Biochemist: The target is the cyanophage baseplate Pam3 plug gp18 domain-containing protein: MQTIPLQAIPNQRFSVEIAGVDWIFTLKVANQTMFCDIERDGEVLITGIRLVANTPIIPYCYLKQGINLVFLTENDALPWYEEFTKTQSLVYWSNEDGSSANKGGD

The starting nanobody, numbered sequentially along its chain, is: QVQLVESGGGLVQTGDSLRLSCAASGRSISDFNMGWFRQAPGKERELVAAISQDGKMKYYADFAKGRFTISRDNAKNMLYLRMSSLKPEDTAVYYCAARDLETLDFPAEKIDYWGQGTQVTVSS

This is the structural model for those sequences.
Amino acid sequence: MQTIPLQAIPNQRFSVEIAGVDWIFTLKVANQTMFCDIERDGEVLITGIRLVANTPIIPYCYLKQGINLVFLTENDALPWYEEFTKTQSLVYWSNEDGSSANKGGD
Amino acid sequence: QVQLVESGGGLVQTGDSLRLSCAASGRSISDFNMGWFRQAPGKERELVAAISQDGKMKYYADFAKGRFTISRDNAKNMLYLRMSSLKPEDTAVYYCAARDLETLDFPAEKIDYWGQGTQVTVSS
């Protein structure tokens, strides 16, 4: 698993290049709830999905090649932007790294 | 223990390009996640771009996507930011930053080492 940087602000759009693949994330707040849109190499994968704790974001139908993403939180707290630089993080993993076991993180 | 010195800033016009450089000394940048922040007058310092320790992951803020490119040259101990299609809104002091952390978690308040900054001014 590797971490994608987040800012502690309610609405943000950013891109991450991972091994030559370009990802664009849009995080936004509506009605005290966070949502995201995800693009991969210019193709929209997901729009307006509600952020939830500790659950892979991308449905199986889009997992043919690439990575999946999860918001890691403490005690299954809902993702909330004020915690993005503190207790909550966005992480990804790739099926193409499926050689040996990965090791512990920090 | 690592010193960071930025260069390449200056006064340019809208639409111009600049390349910022950050020279590191004391330690190899291969030990660090590296990035660029900027601070415009009256605003908070904001992340522009970051690159992981191994170079496999690059982050760009929305305003930078498609216009700015971060890169590192560990052999020369250099970090770069190539900026193109510059706009007056890009006027700021640009800071080189390093964090000694395994993962690319790069909030300003947790940066271990800062450069002195280099001024970029984009006139209309």
């Amino acid at each position: 698993m590797q971490t994608i940087p987040l800012q502690a602000i309610p609405n943000q759009r950013f891109s991450v290049e991972i091994a030559g693949v370009d990802w664009i994330f849009t995080l936004k707040v509506a009605n005290q709830t966070m949502f995201c849109d995800i693009e991969r190499d210019g193709e929209v994968l997901i729009t307006g999905i509600r952020l939830v704790a500790n659950t892979p974001i991308i449905p199986y139908c889009y997992l043919k090649q690439g990575i999946n993403l999860v918001f890691l939180t403490e005690n299954d707290a809902l993702p909330w932007y004020e915690e993005f630089t503190k207790t909550q993080s966005l992480v990804y993993w790739s099926n193409e790294d499926g050689s040996s076991a990965n090791k512990g993180g920090d | 223990q690592v010193q960071l010195v930025e260069s390449g800033g200056g006064l340019v016009q809208t639409g111009d390009s600049l390349r910022l450089s950050c020279a590191a000394s004391g330690r190899s940048i291969s030990d660090f996640n590296m990035g660029w922040f900027r601070q415009a007058p009256g605003k908070e310092r904001e992340l522009v771009a970051a690159i992981s320790q191994d170079g496999k992951m690059k982050y760009y803020a929305d305003f930078a996507k498609g216009r700015f490119t971060i890169s590192r040259d560990n052999a020369k101990n250099m970090l770069y930011l190539r900026m193109s299609s510059l706009k007056p809104e890009d006027t700021a002091v640009y800071y080189c930053a390093a964090r000694d952390l395994e993962t690319l978690d790069f909030p300003a308040e947790k940066i271990d080492y800062w450069g002195q900054g280099t001024q970029v001014t984009v006139s209309s």

Structural biologist: Every structure and binding effect we discuss is a computational prediction, not a measurement.

Biochemist: Do Lys58 to Gln and Tyr59 to Thr in the binder's CDR2, plus Leu104 to Thr in CDR3, improve predicted binding?

Structural biologist: No, it is predicted to bind far worse. In the starting design, Lys58 lies against the target's Glu17, their backbones hydrogen-bonded. Tyr59 packs against the target's Pro5 and Phe14, and Leu104 also meets Pro5. The variant has no reliable pose. Shrinking both side chains around Pro5 may be costly, but the mutations cannot be separated here.

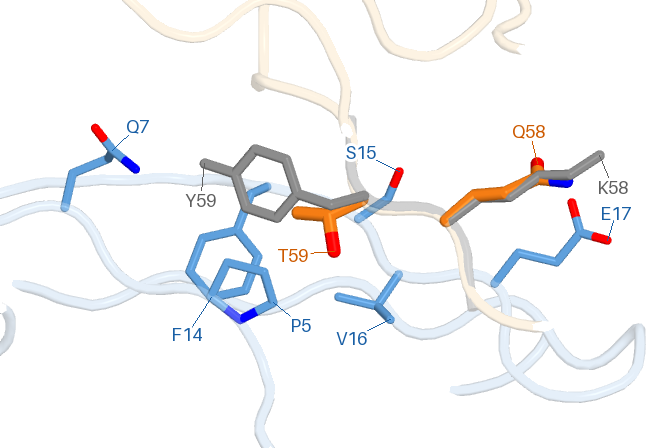
Tyr59 to Thr and Lys58 to Gln, overlaid on the earlier pose near target Pro5, Phe14 and Glu17, with old side chains gray, new ones orange and target residues blue. Dashes in these pictures mark polar contacts in a single prediction; the text counts only contacts that most of the models share.

Biochemist: Were the binder to carry Tyr59 to Phe, how would it fare?

Structural biologist: Likely on par with the starting design, which remains the current lead. Phe keeps the packing on the target's Pro5 and Phe14, suggesting that the hydroxyl is dispensable. Binder Met57 loses contact with target Ile4, and binder Leu104 with Pro5, at no clear cost.

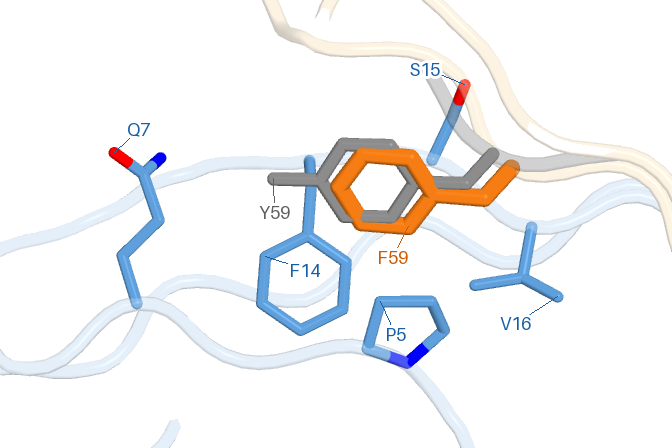
Tyr59 to Phe beside target Pro5 and Phe14.

Biochemist: Tell me if Tyr59 to Thr, with Thr103 to His and Leu104 to Trp in CDR3, compromises predicted binding.

Structural biologist: Yes, severely. Binder Thr103 normally rests on the target's Thr3, while Tyr59 and Leu104 share its Pro5. This variant cannot be placed with confidence. Losing the ring at 59 is again a suspect, though the bulkier CDR3 residues could also interfere.

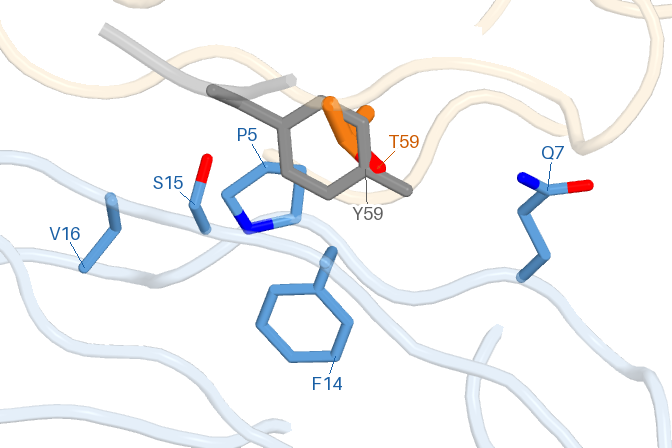
Tyr59 to Thr near target Pro5 and Phe14.

Biochemist: Is the Tyr59 to Leu variant expected to keep, gain or lose binding?

Structural biologist: It is likely to lose a great deal. Tyrosine's packing on the target's Pro5 and Phe14 gives way to an uncertain pose. This mutation stands alone, so I infer that hydrophobicity is not enough: a flat aromatic face probably suits those target rings better than a branched chain.

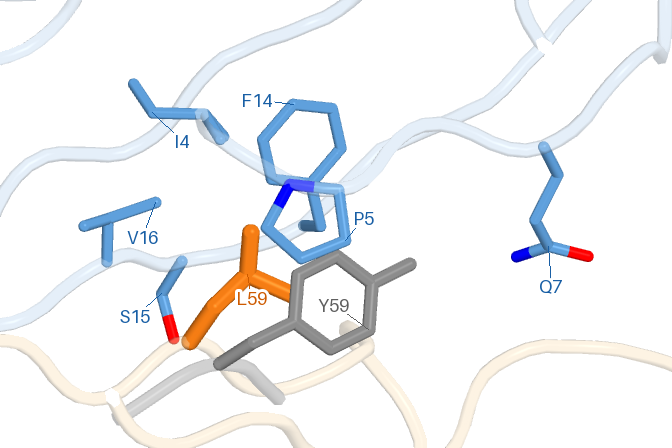
Tyr59 to Leu near target Pro5 and Phe14.

Biochemist: Does predicted binding get worse or better with Glu109 to Leu in CDR3?

Structural biologist: Much worse, most likely. Glu109 only grazes the target's Thr85, yet with Leu no dependable pose emerges. The contacts do not explain this. Perhaps the glutamate helps maintain the shape of CDR3.

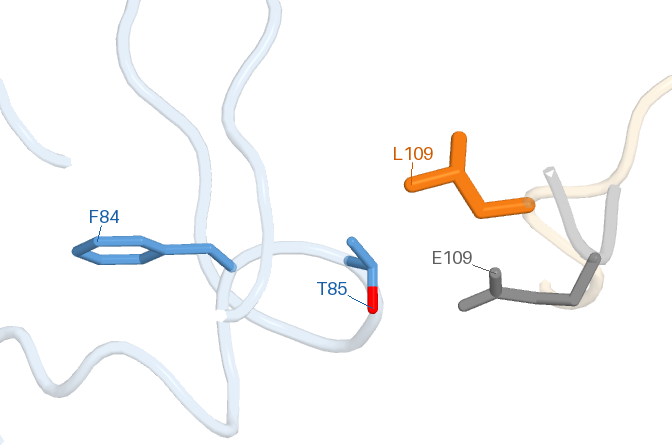
Glu109 to Leu, overlaid on the earlier pose near target Phe84 and Thr85.

Biochemist: Does Tyr59 to Trp make the binder bind better in the model?

Structural biologist: Yes, predicted binding goes up. Trp retains the packing on the target's Pro5 and Phe14 and adds a hydrogen bond to the Pro5 backbone. The indole offers both an aromatic face and an NH donor, which plausibly explains its advantage over Tyr. This variant becomes the current lead.

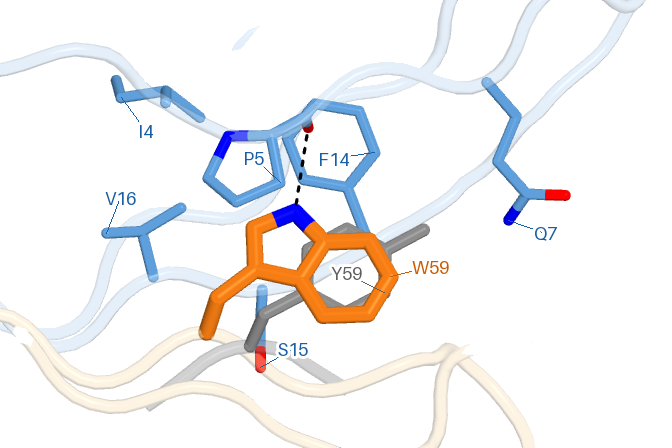
Tyr59 to Trp beside target Pro5 and Phe14.

Biochemist: How would it fare with Asp54 to Ser and Met57 to Ile in CDR2, plus Lys110 to Asn in CDR3?

Structural biologist: Likely far worse than the current lead. Asp54 has no steady target contact, but Met57 nestles among the target's Ile4, Val16, Ile18 and Tyr92, and Lys110 hydrogen-bonds to its Thr85 backbone. The variant's placement is unreliable. Branched Ile may fit that hydrophobic patch poorly, or Asn may be too short, but no single mutation can be blamed.

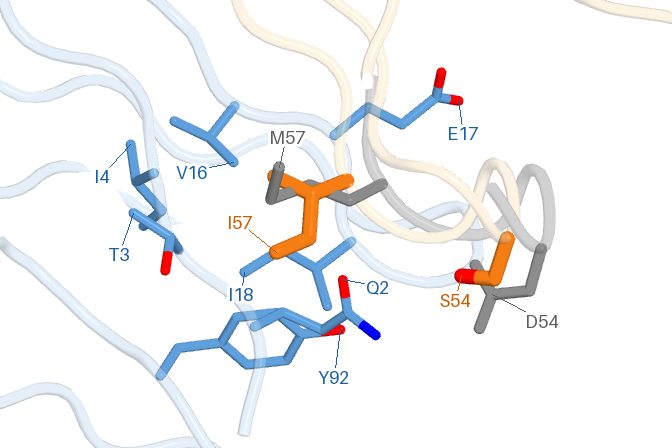
Met57 to Ile and Asp54 to Ser, with target Ile4, Val16, Ile18 and Tyr92.

Biochemist: Tell me if Pro107 to Phe in CDR3 compromises binding.

Structural biologist: No, predicted binding is intact, at about the same level. Pro107 contacts the target's Thr85, and Phe extends this to Leu6. Binder Leu47 also comes to rest on target Pro5. The extra contacts bring no clear benefit, so the current lead keeps its proline.

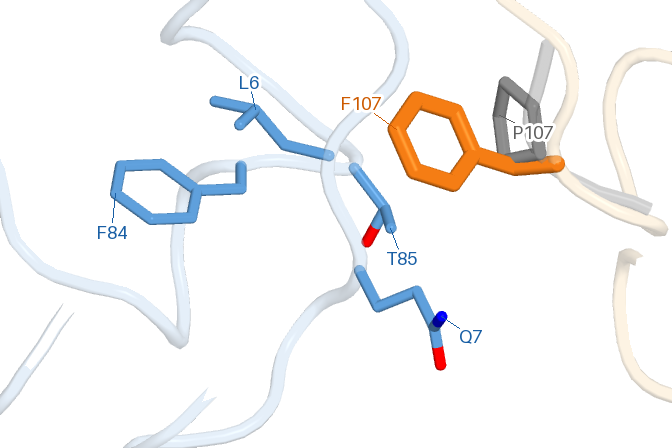
Pro107 to Phe near target Leu6 and Thr85.

Biochemist: Should Lys56 to Trp in CDR2, with Asp105 to His in CDR3, keep, gain or lose binding?

Structural biologist: The pair is likely to lose a lot. Trp56 keeps lysine's backbone hydrogen bond with the target's Ala19 and adds packing there. His105 settles against the target's Thr3, which Asp only brushed. These contacts do not account for the loss, and either mutation could be responsible.

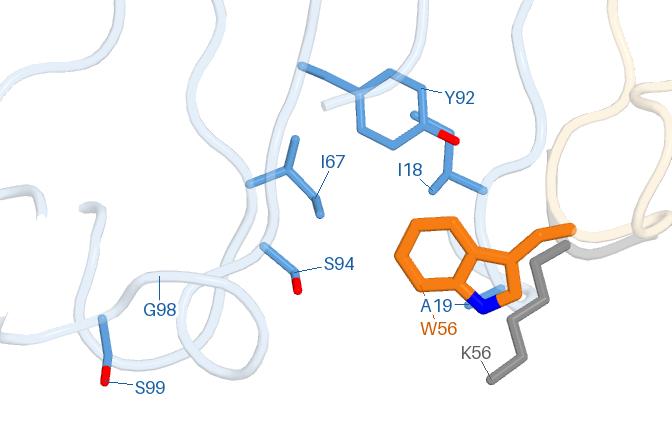
Lys56 to Trp near target Ile18 and Ala19.

Biochemist: Is predicted binding worse or better with Ala50 to Met and Trp59 to Leu in CDR2, plus Leu104 to Thr?

Structural biologist: Far worse, most likely. Met50 reaches the target's Pro5, where Ala had no steady contact. Leu59 packs on the target's Pro5, Phe14 and Val16 but cannot make tryptophan's hydrogen bond. Thr104 gives up leucine's faint contact with target Gln2 and Thr3. The result fits the earlier trial of Leu59 alone, although the other mutations may contribute.

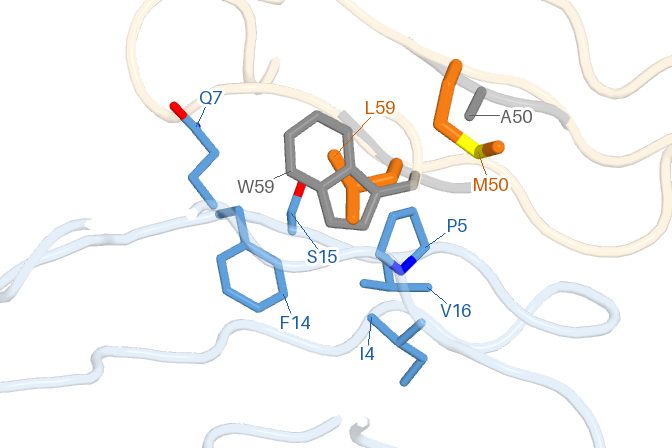
Trp59 to Leu and Ala50 to Met near target Pro5, Phe14 and Val16.

Biochemist: Do Leu104 to Met, Asp105 to Gln and Pro107 to Phe together improve predicted binding?

Structural biologist: Yes, it goes up, and all three enter the current lead. Met104 packs against the target's Gln2, Thr3 and Pro5, where Leu made only glancing contact. Gln105 lightly touches the target's Phe84, Gln88 and Ser89 as well as Thr3. Phe107 spreads beyond proline's contact with target Thr85 to Leu6, Gln7 and Phe84. Since Phe107 alone made little difference, the gain presumably needs one or both of its partners, perhaps because they reseat the loop.

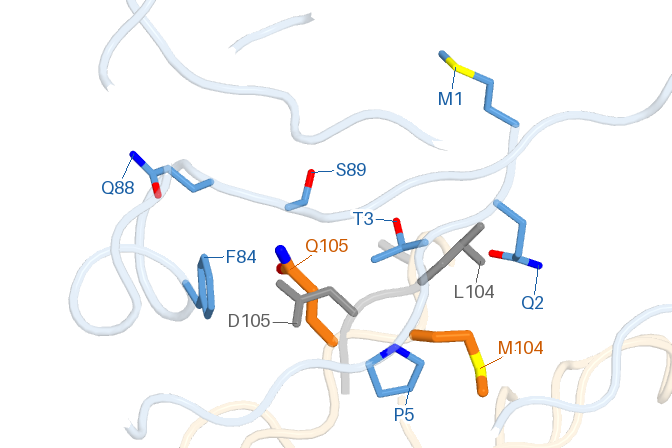
Leu104 to Met and Asp105 to Gln near target Gln2, Thr3, Pro5 and Phe84.

Biochemist: Were the binder to carry Lys58 to Ile, how would it compare?

Structural biologist: Likely worse than the current lead. The backbone hydrogen bond with the target's Glu17 survives, but the packing against it disappears. A long, positive side chain probably suits that acidic neighbor better. Farther away, binder Phe107 also loses the target's Leu6, Gln7 and Phe84.

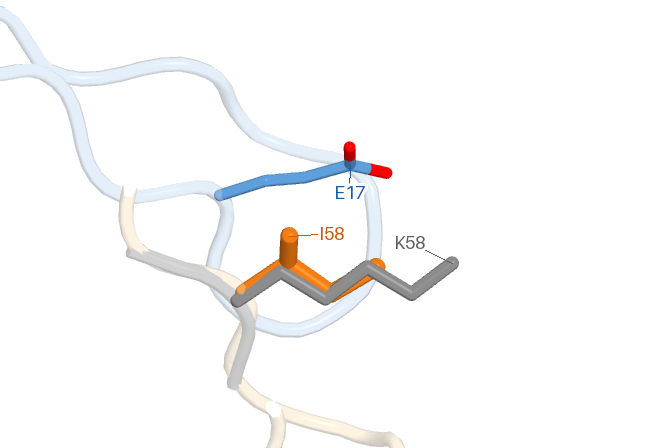
Lys58 to Ile beside target Glu17.

Biochemist: Tell me if Phe107 to Lys compromises binding.

Structural biologist: Yes, predicted binding is badly compromised. Lys keeps only the target's Thr85, letting go of Leu6, Gln7 and Phe84. A flexible, charged chain seems a poor substitute for a ring beside hydrophobic Leu6 and Phe84.

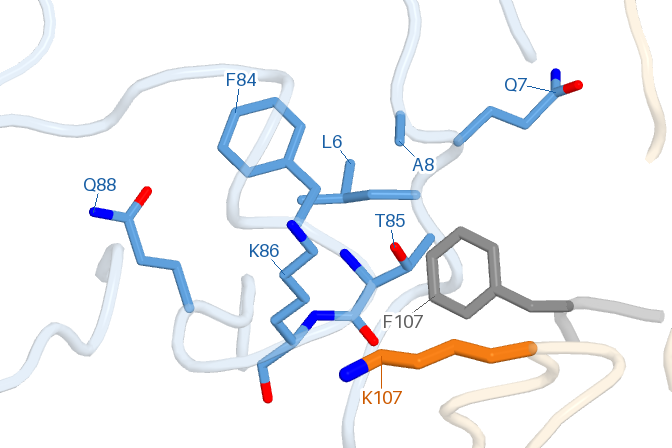
Phe107 to Lys near target Leu6, Gln7, Phe84 and Thr85.

Biochemist: Is Met57 to Tyr with Phe107 to Trp expected to keep, gain or lose binding?

Structural biologist: It is likely to lose heavily. Tyr57 retains methionine's contacts with the target's Ile4, Pro5, Val16 and Tyr92, and adds Ile18. Trp107, however, holds only Thr85 of phenylalanine's target partners, and binder Lys110 loses its hydrogen bond to that residue's backbone. The larger rings may displace CDR3, but this trial cannot apportion the effect.

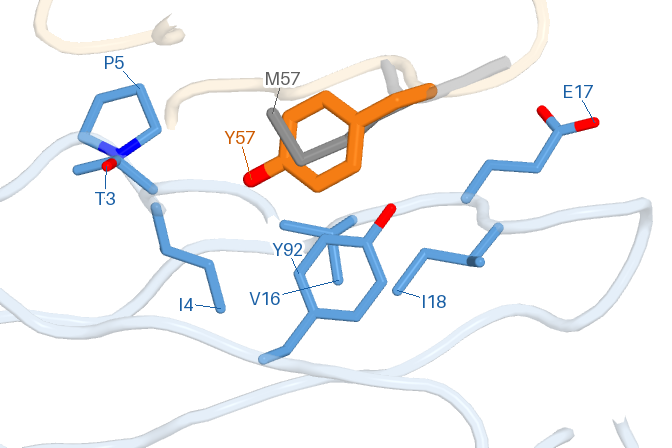
Met57 to Tyr among target Ile4, Pro5, Val16, Ile18 and Tyr92.

Biochemist: Does predicted binding get worse or better with Phe107 to Leu?

Structural biologist: Worse, most likely, though by less than with Lys. Leu also touches only the target's Thr85. Staying hydrophobic may soften the loss, but it apparently lacks the reach or shape to engage Leu6, Gln7 and Phe84.

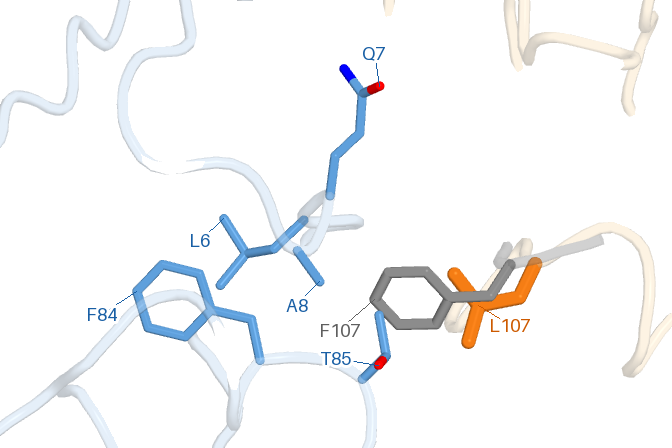
Phe107 to Leu near target Leu6, Gln7, Phe84 and Thr85.

Biochemist: Do Gln53 to Arg in CDR2 and Thr103 to Asp make the binder bind better in the model?

Structural biologist: Yes, predicted binding rises, and both join the current lead. Neither Gln nor Arg at 53 contacts the target steadily. Asp103 packs on the target's Thr3, which Thr103 was by now only skimming. Backbone hydrogen bonds also appear from binder Glu102 to target Gln2 and from binder Met104 to Thr3. CDR3 seems better aligned with the target's N-terminus, although an indirect role for Arg53 cannot be excluded.

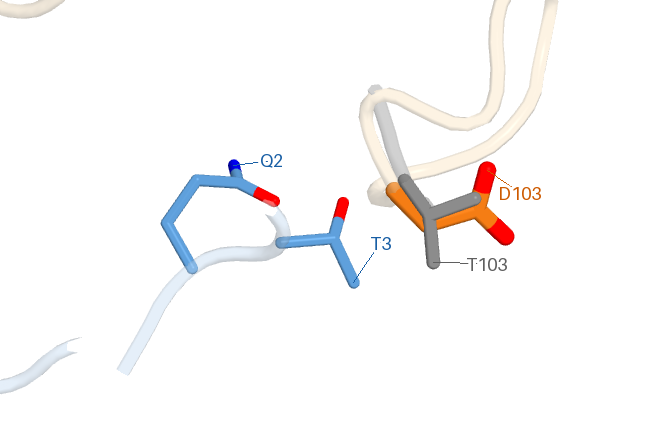
Thr103 to Asp beside target Gln2 and Thr3.

Biochemist: How would Phe107 to Leu fare in this new background?

Structural biologist: Likely worse than the current lead, which keeps Phe. Leu again retains only the target's Thr85. The new backbone hydrogen bonds from binder Glu102 and Met104 vanish too, as does Asp103's packing on target Thr3. This suggests that Phe107 helps position the rest of the loop.

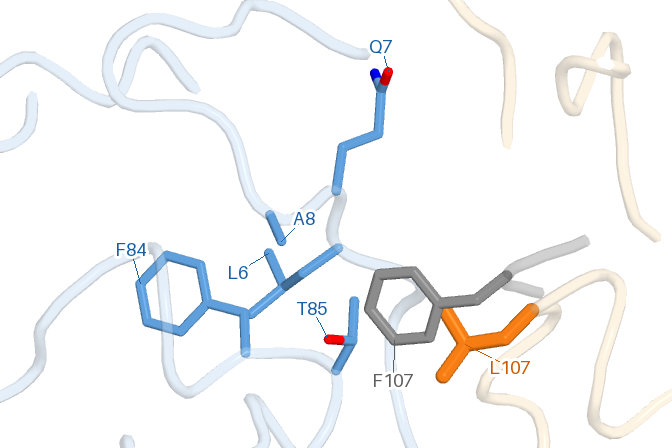
Phe107 to Leu in the updated binder, near target Leu6, Gln7, Phe84 and Thr85.

Biochemist: Which design comes out best overall?

Structural biologist: The one carrying Gln53 to Arg, Tyr59 to Trp, Thr103 to Asp, Leu104 to Met, Asp105 to Gln and Pro107 to Phe. It is predicted to bind far better than the starting design, with a confidently modelled interface.

Its sequence is: QVQLVESGGGLVQTGDSLRLSCAASGRSISDFNMGWFRQAPGKERELVAAISRDGKMKWYADFAKGRFTISRDNAKNMLYLRMSSLKPEDTAVYYCAARDLEDMQFFAEKIDYWGQGTQVTVSS

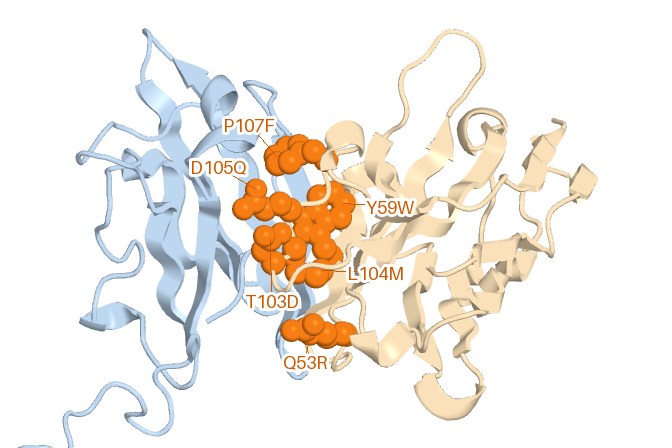
The whole final complex, with the target pale blue, the binder pale orange and side chains that differ from the start as orange spheres.

Biochemist: So what does this target want from a binder?

Structural biologist: The predictions favor backbone pairing along the target's strand, with binder Lys56, Lys58, Tyr60 and Asp62 hydrogen-bonded to target Ala19, Glu17, Ser15 and Arg13, respectively. Charges complement it: binder Asp62 and Lys65 form salt bridges with target Arg13 and Asp22, and Lys58 lies against Glu17. Binder position 59 calls for an aromatic ring on the target's Pro5 and Phe14, preferably Trp with its added hydrogen bond. Flexible Met57 covers the target's Val16 and Tyr92, though its replacements appear only in combinations.

In CDR3, they favor binder residues 102 to 104 lying along the target's N-terminus, with Asp103 and Met104 as part of a package. In that setting Phe107 bridges the target's Leu6 and Gln7 to its helical Phe84 and Thr85, while binder Lys110 holds the Thr85 backbone.

They argue against nonaromatic residues at binder position 59, Ile at 58, Leu at 109, and Lys or Leu in place of Phe107. Bulk added merely to gain contacts is best avoided too, since more contact does not reliably mean better predicted binding.